# Minibinder edits against a Verticillium hydrolase-fold protein

The binder covered a largely hydrophobic surface of strands and flanking helices and loops on the Verticillium alpha/beta hydrolase fold-3 domain-containing protein.

Target: MGCSHVFMPQYRLASDAGGRFPAALQDALTSYLYLLRHLQIPSSQIVLSGDSAGANLALALLRYIGEFGPALGLPWPEAVTLWSPWSDLSVVLDTTKITQSPNYGSDYLDVSFPLWGAHALVGNGQAGLMDPYISPQHKPFKIEAPVWVHTGGKEVLFHENLQLVEKLRKMGTTVEWVVDEHCPHDIILLGKILGFEEEAVKGSRKAGEFVRLNRSLESQ

Starting binder: DEEVDVVAPRSSSSDDDDDDDAILSIFRRLLNSLRFFEFDTDDDDFVILVLSSVFALAEFFRENR

Co-folded model of the target and the binder:
């Protein structure tokens, strides 16, 4: 029996000085290049994973790979796992989309967190909220790797996750969407604290099965 | 090794120490949950590049105690 290895870079935060877009994307790209070129790990052995705001960053990296990868020799990862992805930051233009969500009472996610994150990322310029690298849902694209999406059925971002999955599939991306009917936002990170550890463990195991079952012939 | 240096040097000088201890306890539990990103594959030459919101969440709590 084998096990996966985790590489988790501490990328620059949007709230830090000099951390506004595209600082985190540069750090994610540097980390991906470090695995590929410095550690000589083939892309067929790399899984890209992200949760919530980290899934937003993962989508930005994937867009960069799609846009510039052929010219730069930058390959797709073998698989992608997105956990409660945040893909539309324009929600901060109308916070009633969060506060009036049917799931607002069943989720812990307070409106102050996405407001904080969006302001940190783009500052006072609301035009940046529609940038495809910042809010990828507004310009969908094809990801040439199989994509796992996990969503809590009771999270405030549920509809946003559904729309992301539909748009990715419409562009030809292979997507497996798993919904935990009774779970709030981001249980892969927060499940143990919120009392959903069993669901987090099960989600983790199923994501591993997804990666194994969708292995490309080149990775064998 | 997956150790991440996300903890600023501790300040121990104020009545806020109890709140800081509670925040650090929550953060320590979050770090333990990062193990769920290490999912099991039968044929395990995978490296999982994890872009985690744990760092943003920790900073949010620090700024908005």
């Amino acid at each position: 029996m084998g096990c996966s290895h985790v590489f988790m870079p501490q990328y620059r935060l949007a709230s830090d000085a000099g951390g506004r877009f595209p600082a985190a994307l540069q750090d994610a790209l540097t980390s991906y290049l470090y695995l590929l070129r410095h550690l000589q790990i083939p892309s067929s052995q790399i899984v890209l994973s992200g949760d919530s705001a980290g899934a937003n960053l993962a989508l930005a990296l994937l867009r960069y790979i799609g846009e510039f990868g052929p010219a730069l020799g930058l390959p797709w990862p073998e698989a992608v796992t997105l956990w409660s992805p945040w893909s539309d930051l324009s929600v901060v233009l109308d916070t009633t989309k969060i506060t009036q969500s049917p799931n607002y009472g069943s989720d812990y996610l307070d409106v102050s967190f996405p407001l904080w994150g969006a302001h940190a990322l783009v500052g006072n310029g609301q035009a940046g909220l529609m940038d495809p690298y910042i809010s990828p849902q507004h310009k969908p694209f094809k990801i040439e790797a199989p994509v796992w999406v996990h969503t809590g059925g009771k999270e405030v971002l549920f509809h946003e996750n559904l729309q992301l999955v539909e748009k990715l599939r419409k562009m030809g991306t292979t997507v497996e969407w798993v919904v935990d009917e009774h779970c709030p936002h981001d249980i892969i990170l927060l499940g143990k604290i919120l009392g959903f550890e069993e669901e987090a463990v099960k989600g983790s195991r199923k994501a591993g099965e997804f990666v194994r079952l969708n292995r490309s012939l080149e990775s064998q | 090794d997956e150790e991440v240096d996300v903890v600023a040097p501790r300040s121990s000088s104020s009545d806020d120490d109890d709140d800081d201890d509670a925040i650090l306890s929550i953060f320590r539990r979050l770090l333990n949950s990062l193990r769920f990103f290490e999912f099991d594959t039968d044929d395990d030459d995978f490296v999982i590049l994890v872009l985690s919101s744990v760092f943003a969440l920790a900073e949010f709590f620090r700024e908005n105690r």

The binder's single strand paired with two target segments, while its second and third helices packed nearby. All structures and outcomes here came from computation, not from measurement. Each mutant was made from the parent sequence, meaning the best design up to that point.

## Mutant 1

The edits were D to N at position 5, E to K at 38 and F to W at 60. D5 had no stable partner, E38 touched target V6, and F60 touched target S112, F113 and W116. Predicted binding was preserved, and the parent sequence stayed. N5 gained backbone hydrogen bonds to target V6 and M8, while W60 lost target S112, so gains and losses may have cancelled.

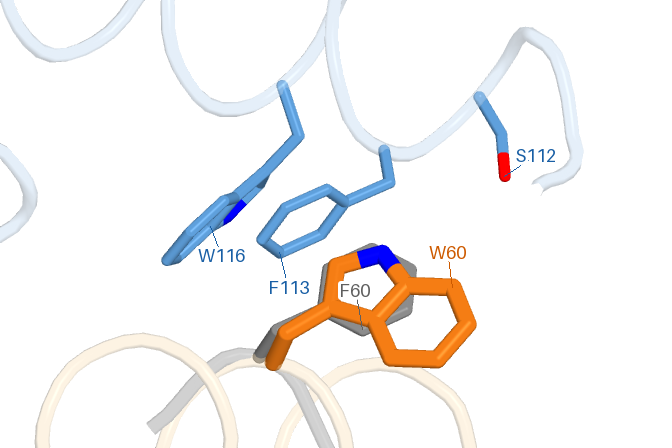
F to W at position 60 near target S112, F113 and W116, with the old side chain gray, the new orange and the target blue. Each close-up shows one of several predicted models, with close polar atoms joined by dashes; some don't hold up in repeat predictions, and the text doesn't count them.

## Mutant 2

This mutant combined V to I at position 7, R to D at 29, F to L at 46 and L to F at 57. V7 lacked steady contacts, R29 touched target I193, loop residue F46 reached target V47 and V211, and L57 grazed target F113, L189 and L190. Per the model, affinity probably rose, and this became the parent sequence. L46 lost target V211, but F57 settled against the patch that leucine had only grazed, perhaps filling it better.

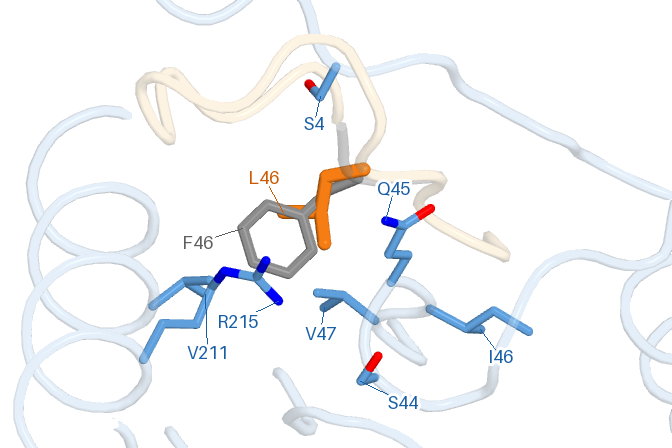
F to L at position 46 near target Q45, V47, V211 and R215.

## Mutant 3

The edits were S to F at position 33, F to D at 55 and E to R at 59. S33 hydrogen-bonded to target L189, F55 touched target M8, Q10 and L13, and E59 touched target L13 and W116. Predicted affinity was similar, so nothing was kept. F33 reached a hydrophobic patch around target I188, and R59 paired with target D16. D55 lost target M8 and Q10, possibly offsetting those gains.

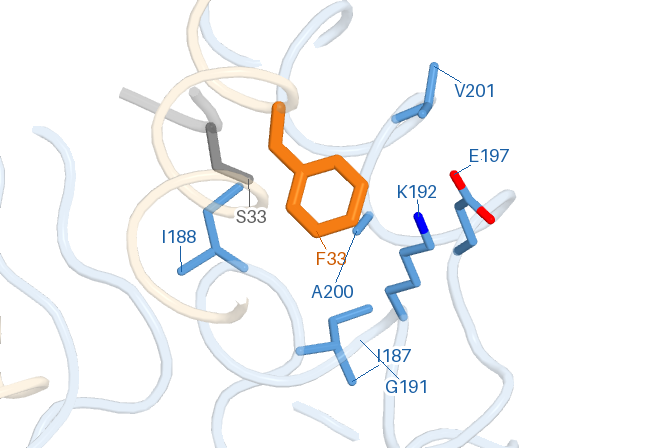
S to F at position 33 near target I188 and V201, with the old binder overlaid on the new pose.

## Mutant 4

This mutant carried D to E at position 5, I to L at 26 and E to D at 63. D5 was unengaged, I26 grazed target I193, and E63 hydrogen-bonded to target W116. It was a comparable predicted hit and was not retained. The shorter D63 lost that bond, which apparently mattered little.

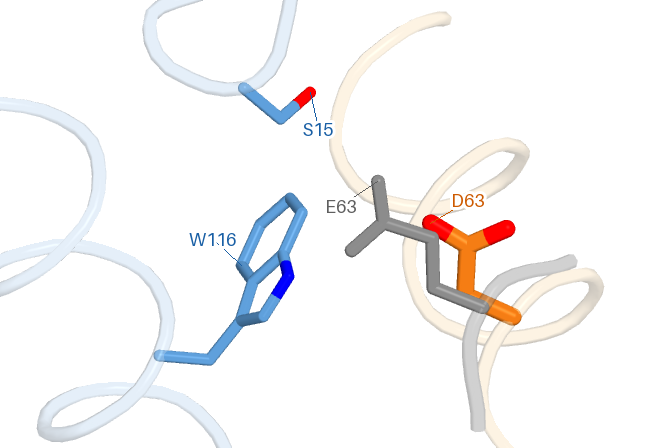
E to D at position 63 near target S15 and W116.

## Mutant 5

The edits were D to N at position 40, V to A at 47 and L to Q at 51. D40's backbone bonded to target R212. On the strand, V47 touched target L35 and I41, and L51 sat among target P9, A28, L48 and L57. Predicted binding diminished, and the edits were dropped. No reliable pose emerged, but shrinking one hydrophobic strand residue and making another polar plausibly cost packing.

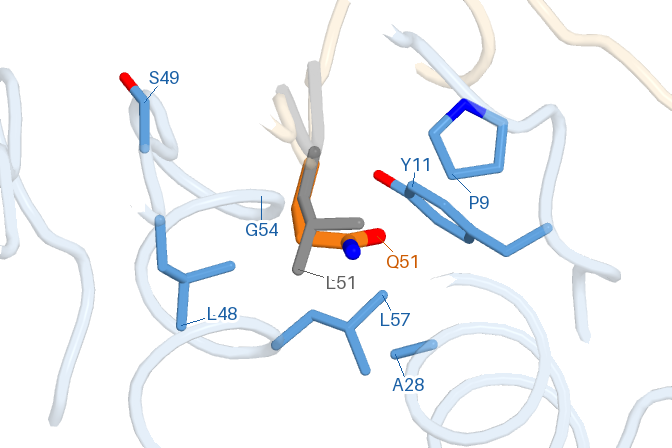
L to Q at position 51 near target P9, A28, L48 and L57.

## Mutant 6

This mutant combined D to H at position 40, L to N at 46 and F to L at 60. D40 bonded to target R212, L46 touched target Q45, V47 and R215, and F60 touched target S112, F113 and W116. The model suggested lower affinity, so the parent sequence stayed. H40 and N46 formed new hydrogen bonds, which may not have repaid the packing lost at positions 46 and 60.

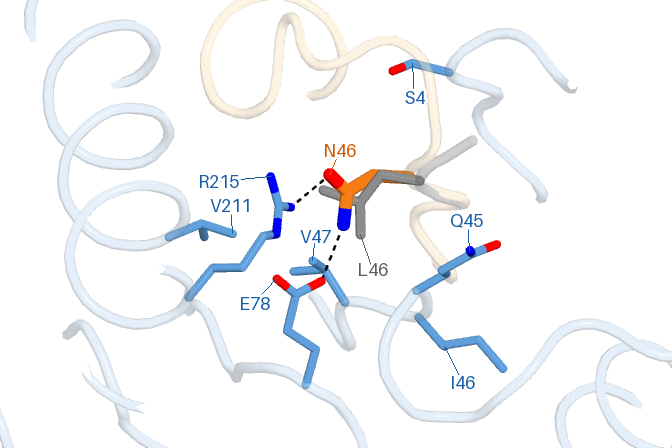
L to N at position 46 near target V47, E78 and R215.

## Mutant 7

The edits were D to K at position 44, L to D at 51 and V to P at 54. D44's backbone bonded to target H5, L51 filled its hydrophobic pocket, and V54 touched target L189. Predicted affinity was far lower, and the mutant was discarded. The pose was uncertain, although burying a charge and putting proline into the third helix were both plausible causes.

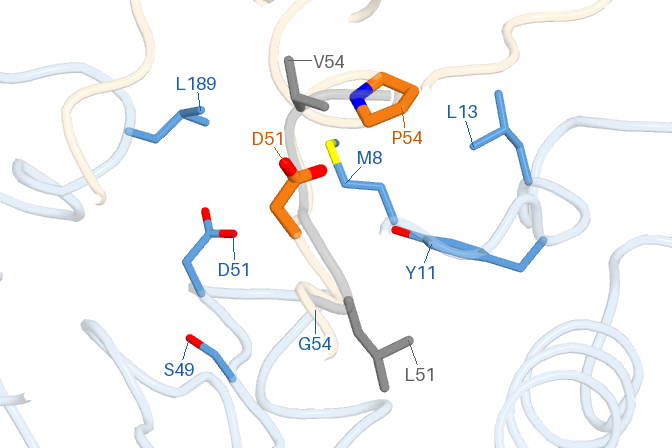
L to D at position 51 and V to P at 54 near target Y11, G54 and L189.

## Mutant 8

The third helix received S to N at position 53, F to Y at 57 and E to F at 59. S53 hydrogen-bonded to target D51 and D186, F57 touched target F113, L189 and L190, and E59 touched target L13 and W116. This was a weaker predicted hit and was dropped. Y57 gained a bond to target D186 and F59 lay against target S15 and W116, but losing serine's side-chain bonds may have outweighed these contacts.

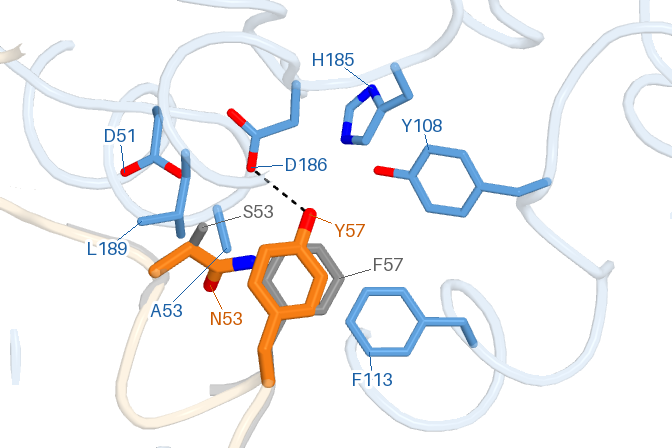
S to N at position 53 and F to Y at 57 near target D51, F113 and D186.

## Mutant 9

The edits were D to L at position 40, S to A at 53 and F to Y at 60. D40 bonded to target R212, S53 bonded to target D51 and D186, and F60 covered target F113 and W116. Modelled binding was preserved, leaving the parent sequence unchanged. A53 also lacked serine's side-chain bonds, so they appeared dispensable here. L40 against target A207 and Y60's bond to target S112 may have compensated.

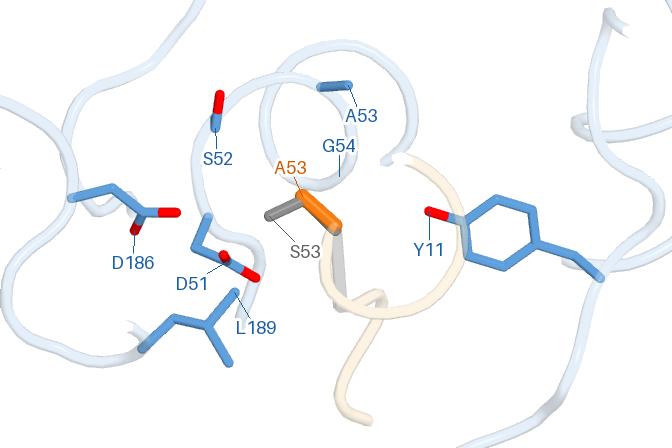
S to A at position 53 near target D51, S52 and D186.

## Mutant 10

This mutant carried P to V at position 9, S to F at 33 and D to A at 40. P9 was unengaged, while S33 and D40, in the second helix, bonded to target L189 and R212 respectively. Per the model, affinity probably increased, and the edits were carried forward. F33 met target I188, E197, A200 and V201, A40 touched target R205 and G208, and binder I26 gained target L189, L190 and I193. Mutant 3 showed similar repacking, suggesting that phenylalanine reseated the helix.

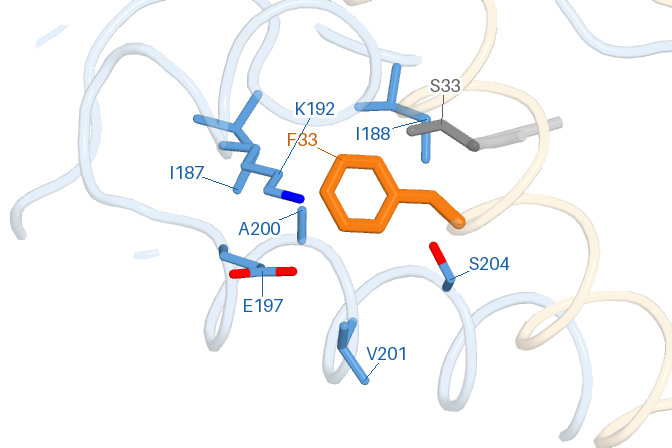
S to F at position 33 near target I188, A200 and S204, with the old binder overlaid on the new pose.

## Mutant 11

The edits were L to V at position 34, L to F at 51 and F to P at 60. L34 touched target V6, L51 occupied its pocket, and F60 touched target S112, F113 and W116. Predicted binding diminished sharply, and nothing was kept. F51 stayed in the pocket, whereas P60 lost its contacts. Proline may have disrupted the third helix, though crowding by F51 could not be excluded.

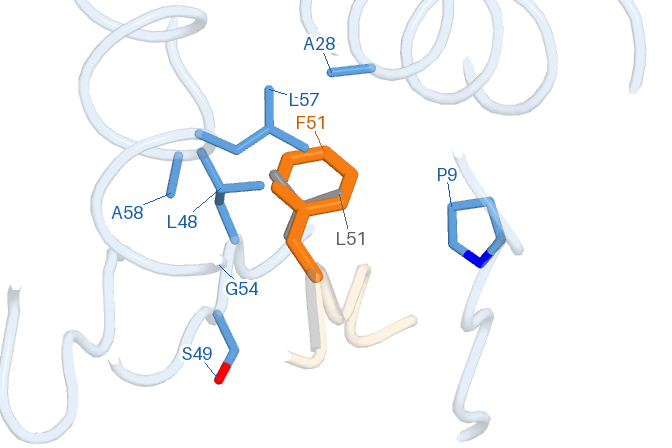
L to F at position 51 near target P9, A28, L48 and A58.

## Mutant 12

This mutant combined E to D at position 3, D to G at 42 and D to P at 44. E3 had no lasting contact, while loop residues D42 and D44 grazed target R212 and H5 respectively. Predicted affinity was higher, making this the parent sequence. P44's backbone bonded to target H5, and binder E38 bonded to target S4. Glycine and proline may have eased the turn into the strand.

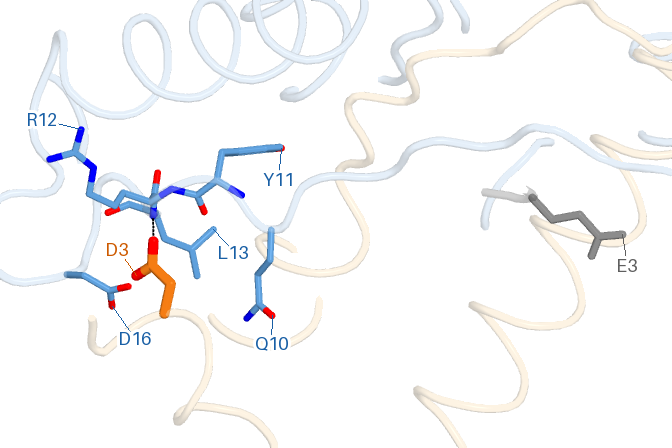
E to D at position 3 near target Q10, R12 and D16, with the old binder overlaid on the new pose.

## Mutant 13

The edits were L to Y at position 34, F to E at 36 and E to R at 59. L34 touched target V6, F36 touched target V201, and E59 lay near the like-charged target D16. This stronger predicted hit became the parent sequence. Y34 hydrogen-bonded to target S49, while E36, R59 and the unedited D29 formed salt bridges with target R205, D16 and K192 respectively. Better charge matching probably contributed.

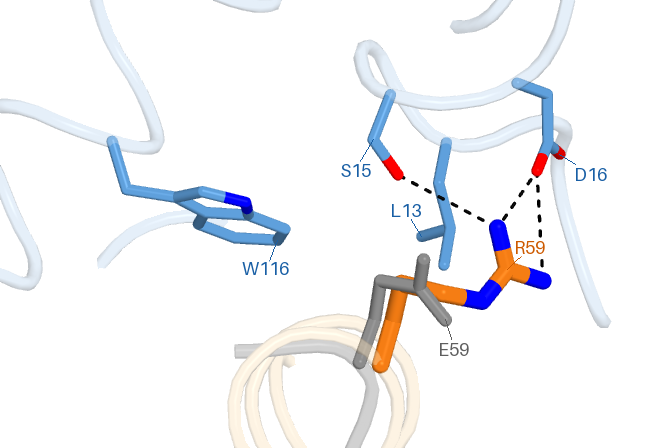
E to R at position 59 near target L13, S15, D16 and W116.

## Mutant 14

This mutant carried V to W at position 4, E to Y at 38 and E to Y at 63. V4 was unengaged, while E38 and E63 hydrogen-bonded to target H5 and W116 respectively. Computed binding was preserved, and the parent sequence stayed. The tyrosines rested against those same partners, apparently an even exchange of hydrogen bonding for packing.

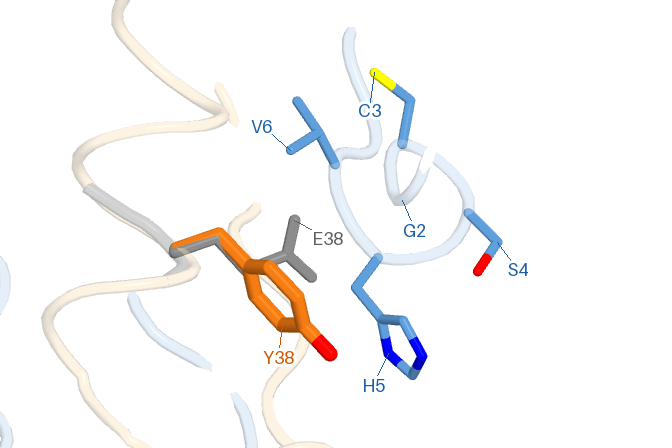
E to Y at position 38 near target S4, H5 and V6.

## Mutant 15

The edits were A to M at position 8, E to D at 36 and V to L at 47. A8 lacked a partner, E36 paired with target R205, and V47 touched target L35 and I41. Per the model, affinity probably did not change, and nothing was kept. D36 lost the salt bridge, while L47 retained the strand pairing and reached target H5 and F7, perhaps compensating.

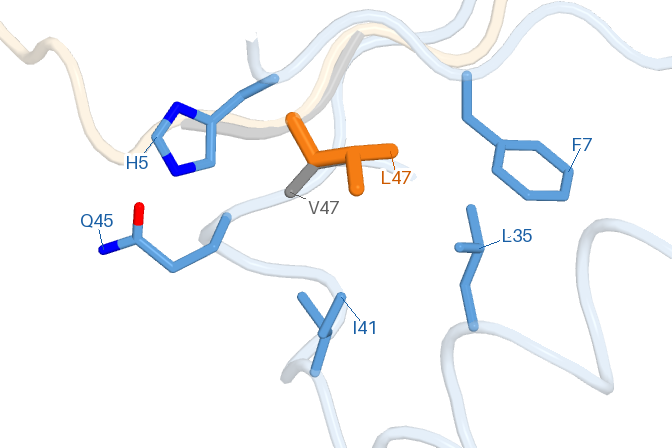
V to L at position 47 near target H5, F7, L35 and I41.

## Mutant 16

This mutant combined R to K at position 35, D to F at 45 and V to I at 54. R35 was unengaged, D45 grazed target H5 and Q45, and V54 touched target L189. Predicted affinity was similar, so the parent sequence remained. I54 kept the same partner and the other two stayed peripheral, which probably explained the tie.

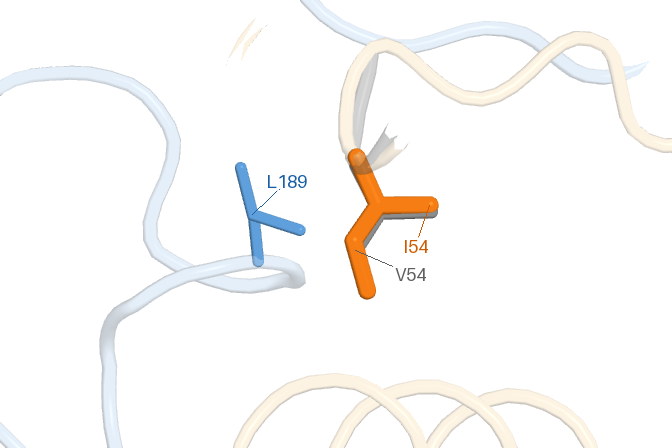
V to I at position 54 near target L189.

## Mutant 17

The edits were A to T at position 8, I to N at 48 and F to Q at 60. A8 was unengaged, I48's backbone paired with target H5 and F7, and F60 touched target S112, F113 and W116. This comparable predicted hit was not retained. N48 kept the pairing and bonded to target S49, while Q60 still packed against target F113 and bonded to target W116. Both positions apparently tolerated polar side chains that found partners.

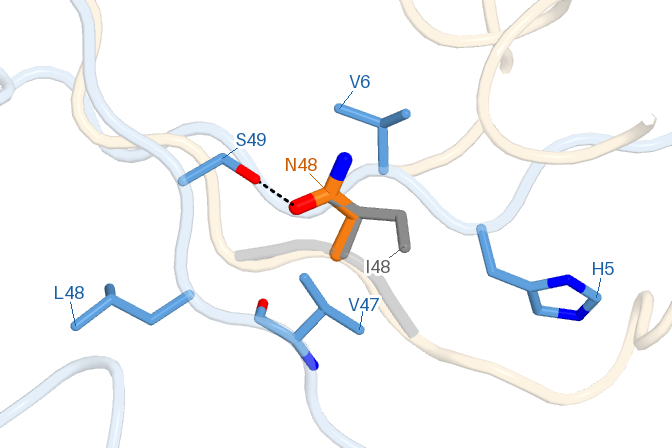
I to N at position 48 near target H5, V47 and S49.

## What the predictions favored

The best design was mutant 13, which also carried the edits of mutants 2, 10 and 12. It had a confidently modelled interface and far better predicted binding than the start.

Final binder: DEDVDVIAVRSSSSDDDDDDDAILSIFRDLLNFYREFEFATGDPDLVILVLSSVFAFARFFRENR

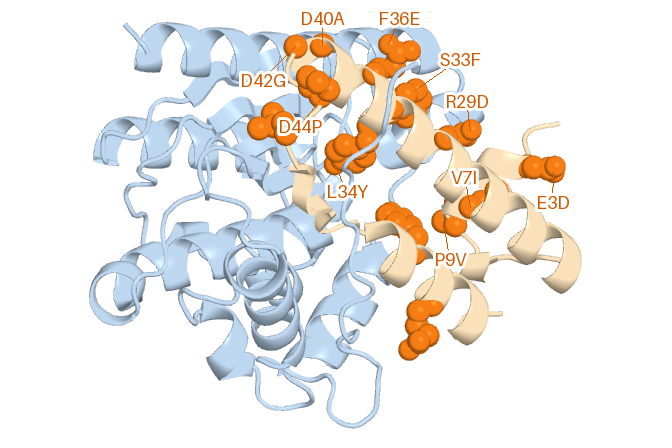
The final complex, with the target pale blue, the binder pale orange and side chains that differ from the start as orange spheres.

Because edits always came in groups, preferences at single positions remained inferences. The predictions favored a backbone-paired binder strand at positions 47 to 51, with hydrophobic side chains at 47 and 49 and leucine at 51. In the helices, they favored hydrophobic packing through I26, L30, F33, F37 and F57, with tyrosine at 34 and alanine at 40. They also favored glycine at 42 and proline at 44 in the loop, acidic residues facing target K192 and R205, and arginine facing target D16.

Position 60 accepted aromatic residues or glutamine against target F113 and W116, and position 53 accepted small side chains. The predictions argued against polar, charged or bulkier replacements for L51, proline in the third helix and, less firmly, asparagine at 46 or 53.